Redesigning a nanobody against a bacterial cupin protein

The target was a cupin domain-containing protein from Alphaproteobacteria. Its site spanned strands, loops and helical segments, mixing aromatic and aliphatic side chains with several positively charged arginines.

Target sequence: MRLPRFIVGWLCDALIGSVAARRRPDVTIGVRTATDYARPGSRLPAGEEPYLERWWVIPRNRWFNVYLHTIHRSDDDRALHDHPWANMSIVLAGGYLEHRHGQPPAERRPGDVVLRGATAAHRLEILDPRPCWTLFVTGRITRLWGFHCPRGWIPHTNFNARDELGLTQGCGEDQEVRP

The binder was a nanobody of 126 residues, which began as: DVQLVESGGGLVQAGGSLRLSCAASGFTISTSLMYWGRQAPGKGREWVSGIYGNGDDKAYASSVKGRFTISRDNAKNTLYLQMNNLKPEDTALYYCVKSDFYDGPYFFLDDEFDYWGQGTQVTVSS

Nothing was measured in a lab: the structures were computed, and each effect was judged from the predicted interface. Numbering runs sequentially along each chain and follows no antibody scheme.

At the start, the binder's CDR2 loop lay along target residues I141 to L144, while its long CDR3 loop reached target W145, H156, R54, R60 and R62. Each mutant was made from, and compared with, the best design so far, called the incumbent. All changes were to the binder.

Mutant 1. Under the Y52K variant, interaction with the target was predicted to be disfavoured. In CDR2, Y52 had hydrogen-bonded to the backbone of target I141 and rested against T142 and R143. The mutant could not be placed reliably, but a positive lysine may have been a poor neighbour for that arginine. The starting design stayed.

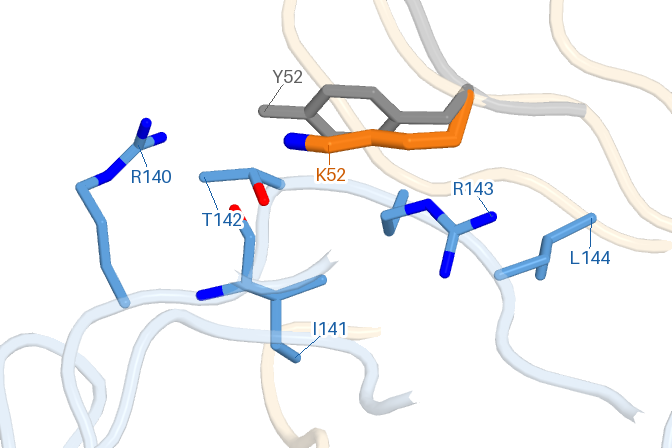
Y52K laid onto the earlier pose near target I141, T142 and R143, with the old side chain gray, the new one orange and target residues blue. Each close-up shows one of several predicted models, with close polar atoms joined by dashes; the text counts only contacts that most of the models share.

Mutant 2. Here's what Y52T, A59F and L109S did to this binder: they lowered its predicted affinity. Threonine removed the ring beside target T142 and R143, phenylalanine added bulk where A59 had met target W153 and P155, and serine replaced a CDR3 leucine that only grazed target R39. With no dependable pose, the blame could not be divided, and all three were dropped.

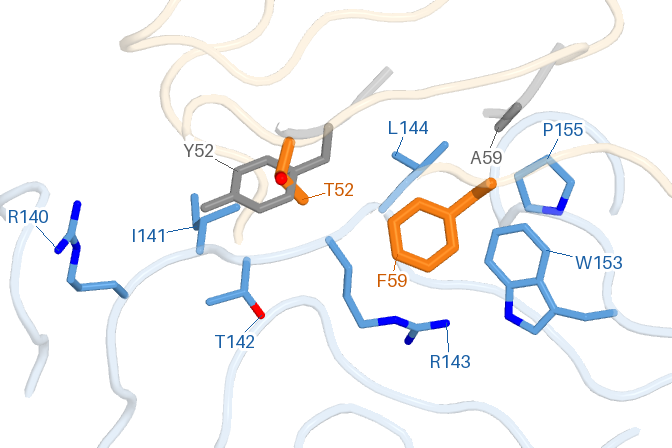
Y52T and A59F with target T142, R143, W153 and P155.

Mutant 3. Introducing D57I gave a decline in modelled binding. In CDR2, D57 had hydrogen-bonded to the backbone of target L144, which an isoleucine side chain cannot do. That loss was a plausible cause, though the mutant's pose was uncertain. The incumbent held.

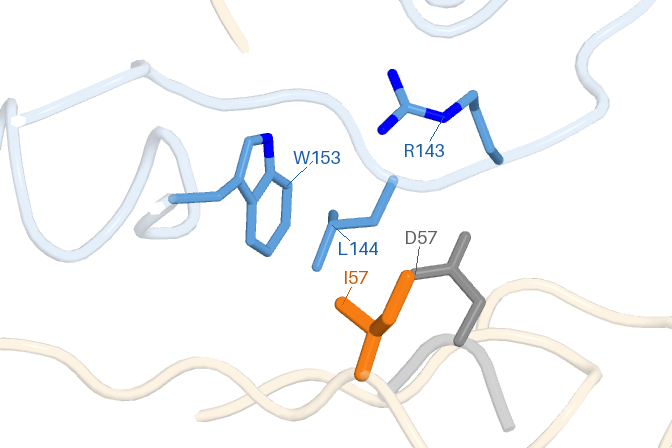
D57I with target R143, L144 and W153.

Mutant 4. With D57Q, the computed interaction was favoured. Glutamine kept the hydrogen bond to the backbone of target L144 and also settled against R143 and L144. Elsewhere, binder D111 gained a salt bridge to target R60. The longer side chain apparently offered more contact while still supplying a polar tip, and this mutant became the incumbent.

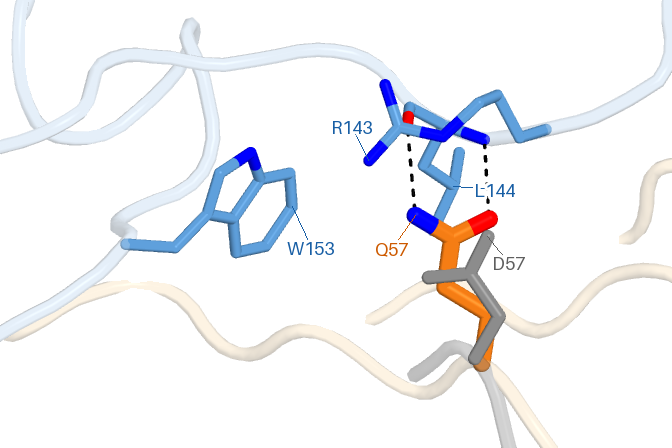
D57Q with target R143, L144 and W153.

Mutant 5. Here's what I51P, G104L and F113D did: they sharply lowered predicted affinity. In CDR2, I51 had only brushed target L144. In CDR3, the backbone of G104 had hydrogen-bonded to target W145, and F113 had leaned on target R60. Proline might have distorted the backbone, leucine might have constrained the loop, or the lost ring might have mattered. No trustworthy pose emerged to settle it, and none was kept.

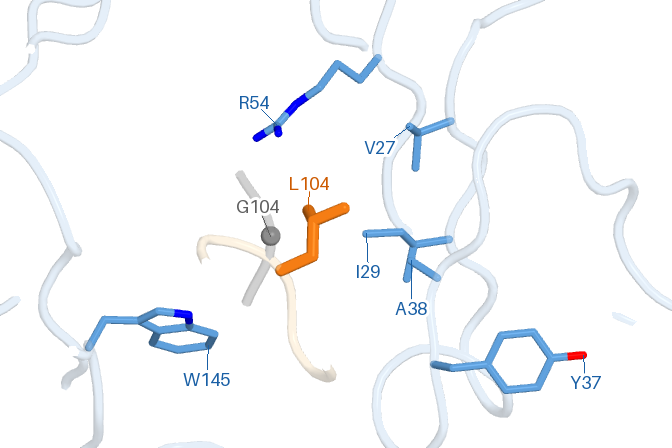
G104L with target V27, I29, R54 and W145.

Mutant 6. Introducing Y52F, G53I and Q57N brought a steep decline in expected binding. These CDR2 changes removed the hydroxyl suited to bonding with the backbone of target I141, enlarged a glycine that had no lasting target contact, and shortened the side chain lying on target R143 and L144. The new arrangement was unresolved, and the incumbent stayed.

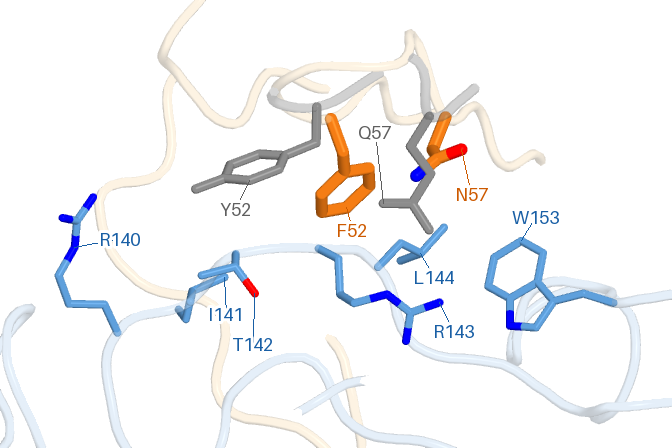
Y52F and Q57N with target I141, T142, R143 and L144.

Mutant 7. Under the Y106S variant, the predicted interaction was essentially unaffected. The CDR3 tyrosine had rested on target I29, whereas serine just skimmed A38. Binder D100 gained contact with target R62, and binder D111 lost its salt bridge to R60. Neither the ring nor that bridge seemed essential here, but with no clear gain, Y106 remained.

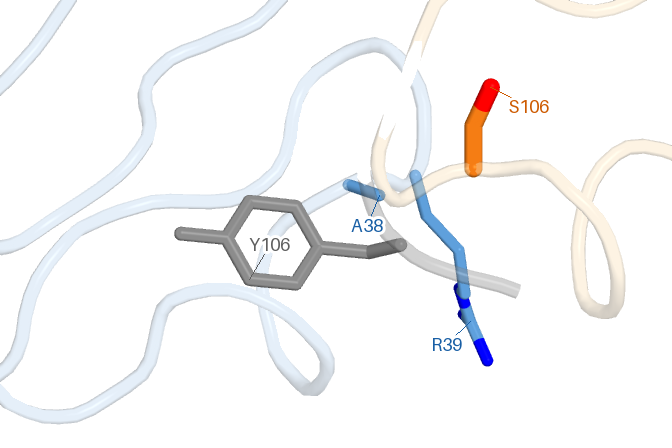
Y106S near target A38 and R39, with the old binder laid onto the new pose.

Mutant 8. Here's what Y52L, G104W and F108K did to this binder: they raised its modelled affinity. The pose shifted, and where G104 had offered only a backbone bond to target W145, tryptophan nestled among the target's L52, H81, H83, W85 and W145. It also hydrogen-bonded to target H81 and, through its backbone, to R54. Binder Y102 and D103 gained hydrogen bonds with target W145, and binder P105 met target Y51. The binder's new L52 gave up tyrosine's hydrogen bond but lay along target I141 to L144, while binder L33 lost touch with L144. K108, replacing a phenylalanine with no steady contact, came near the like charge of target R60. Filling an aromatic pocket looked the likeliest benefit, although no change was tested alone. All three were carried forward.

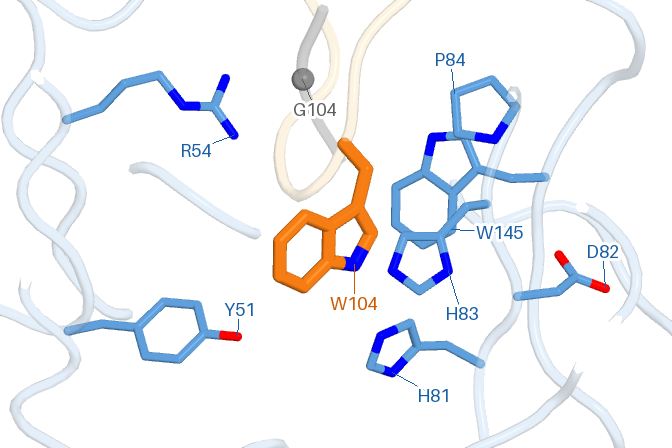
G104W with target R54, H81, H83 and W145.

Mutant 9. Introducing P105E produced a large decline in predicted binding. Proline had sat against target I29 and Y51, while glutamate instead made a backbone hydrogen bond to target H156. Next door, binder W104 lost its hold on target H81 and its bond to R54. The rigid proline may have been positioning the tryptophan, and it was retained.

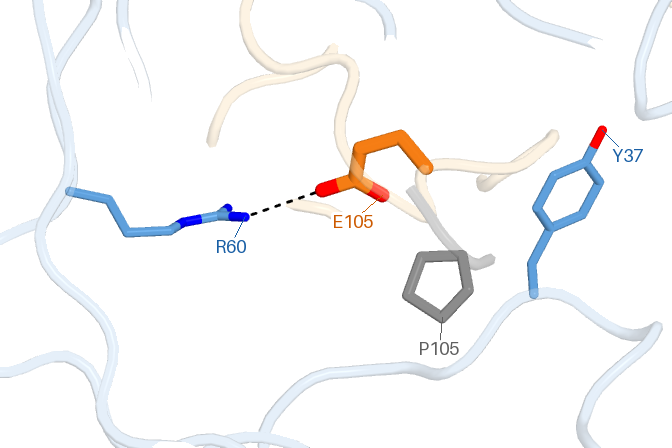
P105E near target Y37 and R60, with the old binder laid onto the new pose.

Mutant 10. With G55S, the computed interaction was about the same. Neither glycine nor serine at this CDR2 position made lasting contact with the target. Binder Q57 lost its contact with target R143 at no evident cost, suggesting that this contact was dispensable here. The incumbent kept its glycine.

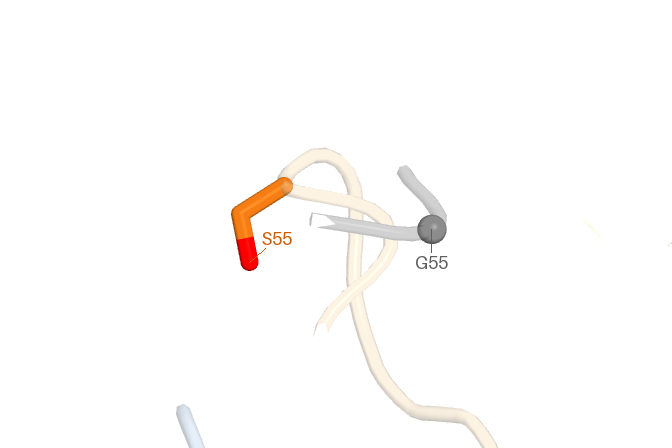
G55S with the old binder laid onto the new pose and no target residue close enough to draw.

Mutant 11. Here's what L52R, F107L and D110Y did: they greatly lowered expected affinity. Binder L52 had lined target I141 to L144, F107 in CDR3 had touched target Y37, H156 and T157, and D110 had scarcely reached target R39. As with lysine earlier, a positive charge near target R143 was suspect, but so were the lost ring and the lost acid. The mutant had no reliable pose and was discarded.

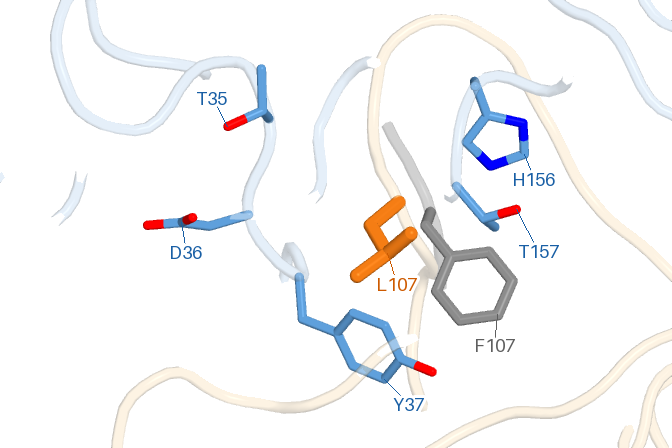
F107L with target Y37, H156 and T157.

Mutant 12. Introducing D100M gave no real shift in modelled binding. The CDR3 salt bridge to target R62 gave way to a glancing contact with I141. Meanwhile, binder S62 gained a hydrogen bond to target Q169, and binder K108 met target P40. Either the bridge contributed little or these gains offset it. D100 stayed.

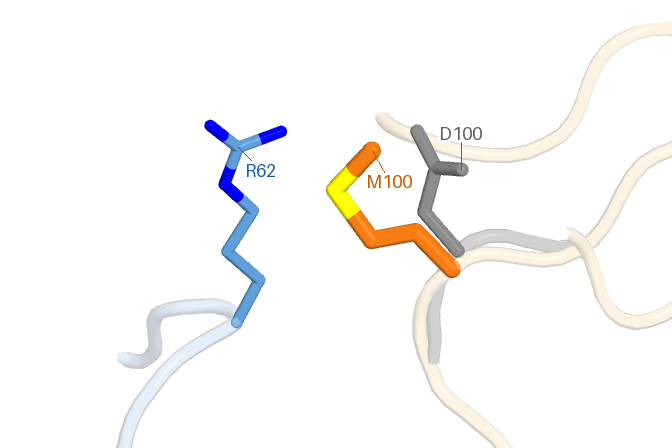
D100M with target R62.

Mutant 13. Under the P105N variant, interaction was predicted to be strongly disfavoured. In a shifted pose, asparagine touched target I29 and Y37 in place of I29 and Y51. Binder W104 again lost its hydrogen bonds to target R54 and H81, and binder Y102 lost its bond to the backbone of W145. A neutral replacement had now fared like a charged one, pointing to proline's shape as what mattered. The incumbent held.

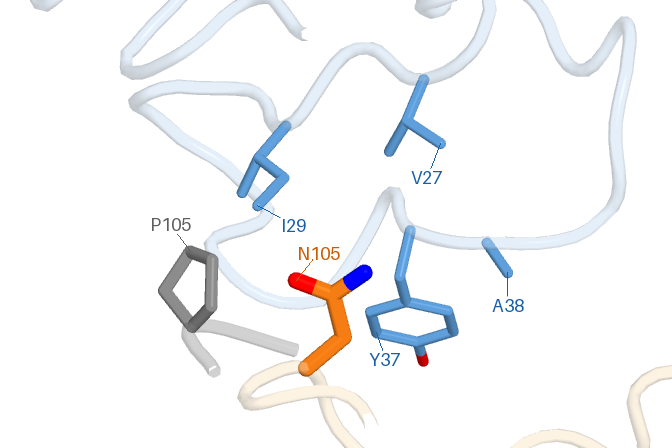
P105N near target V27, I29 and Y37, with the old binder laid onto the new pose.

Mutant 14. Here's what Q57R did to this binder: it cut predicted affinity severely. Arginine left target R143 and L144, abandoning the backbone hydrogen bond, and lay against W153. Binder Y102 and D103 lost bonds to target W145, although binder P105 gained contact there and L33 returned to target L144. Excess length or repulsion from R143 may have unsettled both loops. Glutamine was kept.

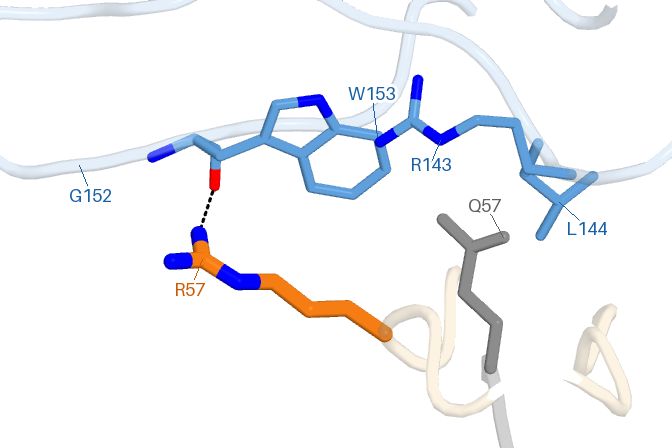
Q57R with target R143, L144 and W153.

Mutant 15. Introducing F101E, W104L and F113W led to a large decline in computed binding. The pose shifted, and leucine lay on target V27, I29 and R54, outside the pocket tryptophan had filled. W113 lost phenylalanine's contact with target R60. E101, replacing a ring that had rested on target R60 and N65, formed salt bridges to R54 and R60 and a hydrogen bond to W56. These new pairings evidently could not offset the combined losses, which included binder Y102's bond to target H156. The incumbent stayed.

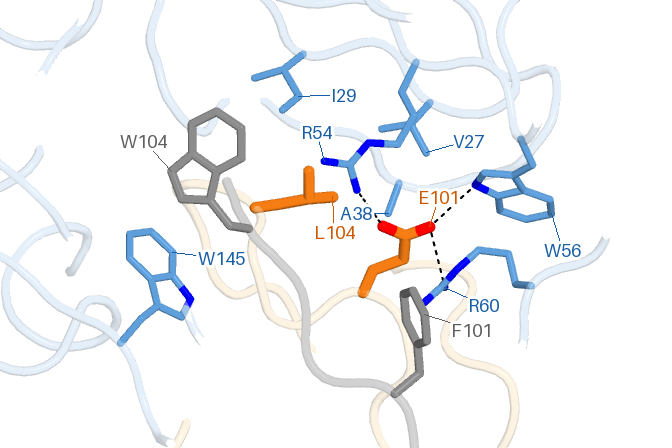
W104L and F101E with target V27, I29, R54, W56 and R60.

Mutant 16. With N54D, the modelled interaction was favoured. Neither residue at this CDR2 position touched the target steadily. Elsewhere, binder D103 gained contact with target Y67, and binder L52 lost contact with target I141. Extra negative charge may have suited the arginine-rich site, but the contacts did not explain the gain. This mutant became the incumbent.

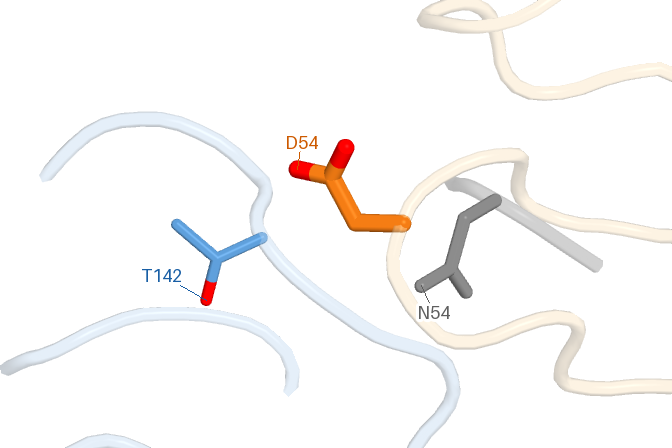
N54D near target T142, with the old binder laid onto the new pose.

Mutant 17. Here's what L52F, Q57N and W104G did: they lowered predicted affinity by a wide margin. F52 kept target T142 and R143 but lost L144, while N57 kept its bond to target L144 but lost R143. Glycine vacated the pocket, only grazing target R54, W85 and W145, and binder Y102 and D103 lost bonds to W145. Removing tryptophan was a plausible main cause, though it was not isolated. None of the changes was kept.

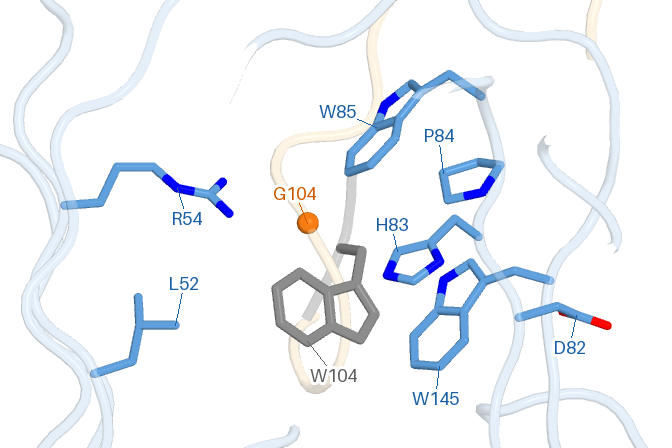
W104G with target L52, R54, H83, W85 and W145.

The best design overall was mutant 16, carrying Y52L, N54D, D57Q, G104W and F108K. Its predicted binding was far better than the starting design's, and its interface was modelled with confidence.

Final sequence: DVQLVESGGGLVQAGGSLRLSCAASGFTISTSLMYWGRQAPGKGREWVSGILGDGDQKAYASSVKGRFTISRDNAKNTLYLQMNNLKPEDTALYYCVKSDFYDWPYFKLDDEFDYWGQGTQVTVSS

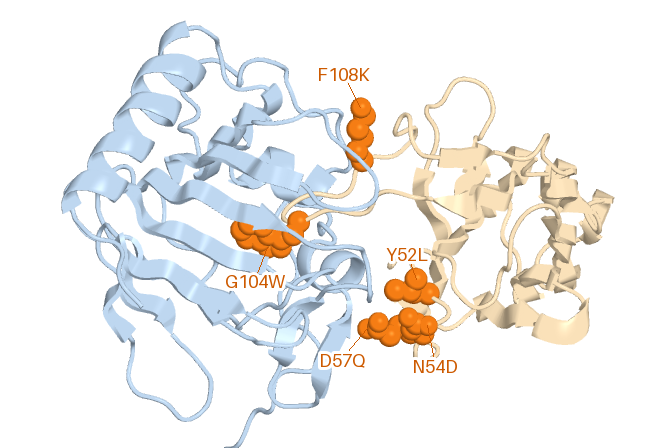
The whole final complex, with the target pale blue, the binder pale orange and side chains that differ from the start as orange spheres.

What did this target want from a binder? The predictions favoured a CDR3 with tryptophan at 104, filling the pocket around target H81, H83, W85 and W145, although that position was only ever changed alongside others. They also favoured proline at 105. Binder Y102 and D103, never varied, tied this stretch to target W85, W145, H156 and R54. Phenylalanines at 101, 107 and 113 supplied flanking contacts, and acidic residues at 111 and 112 paired with target R60.

In CDR2, the predictions favoured glutamine at 57, reaching the backbone of target L144, and aspartate at 54, while leucine was accommodated at 52. Binder positions 55, 100 and 106 each tolerated the one replacement tried. The predictions argued against positive charge at 52 or 57 beside target R143, against isoleucine at 57, against replacing P105, and against combinations that shrank W104, even when they added salt bridges.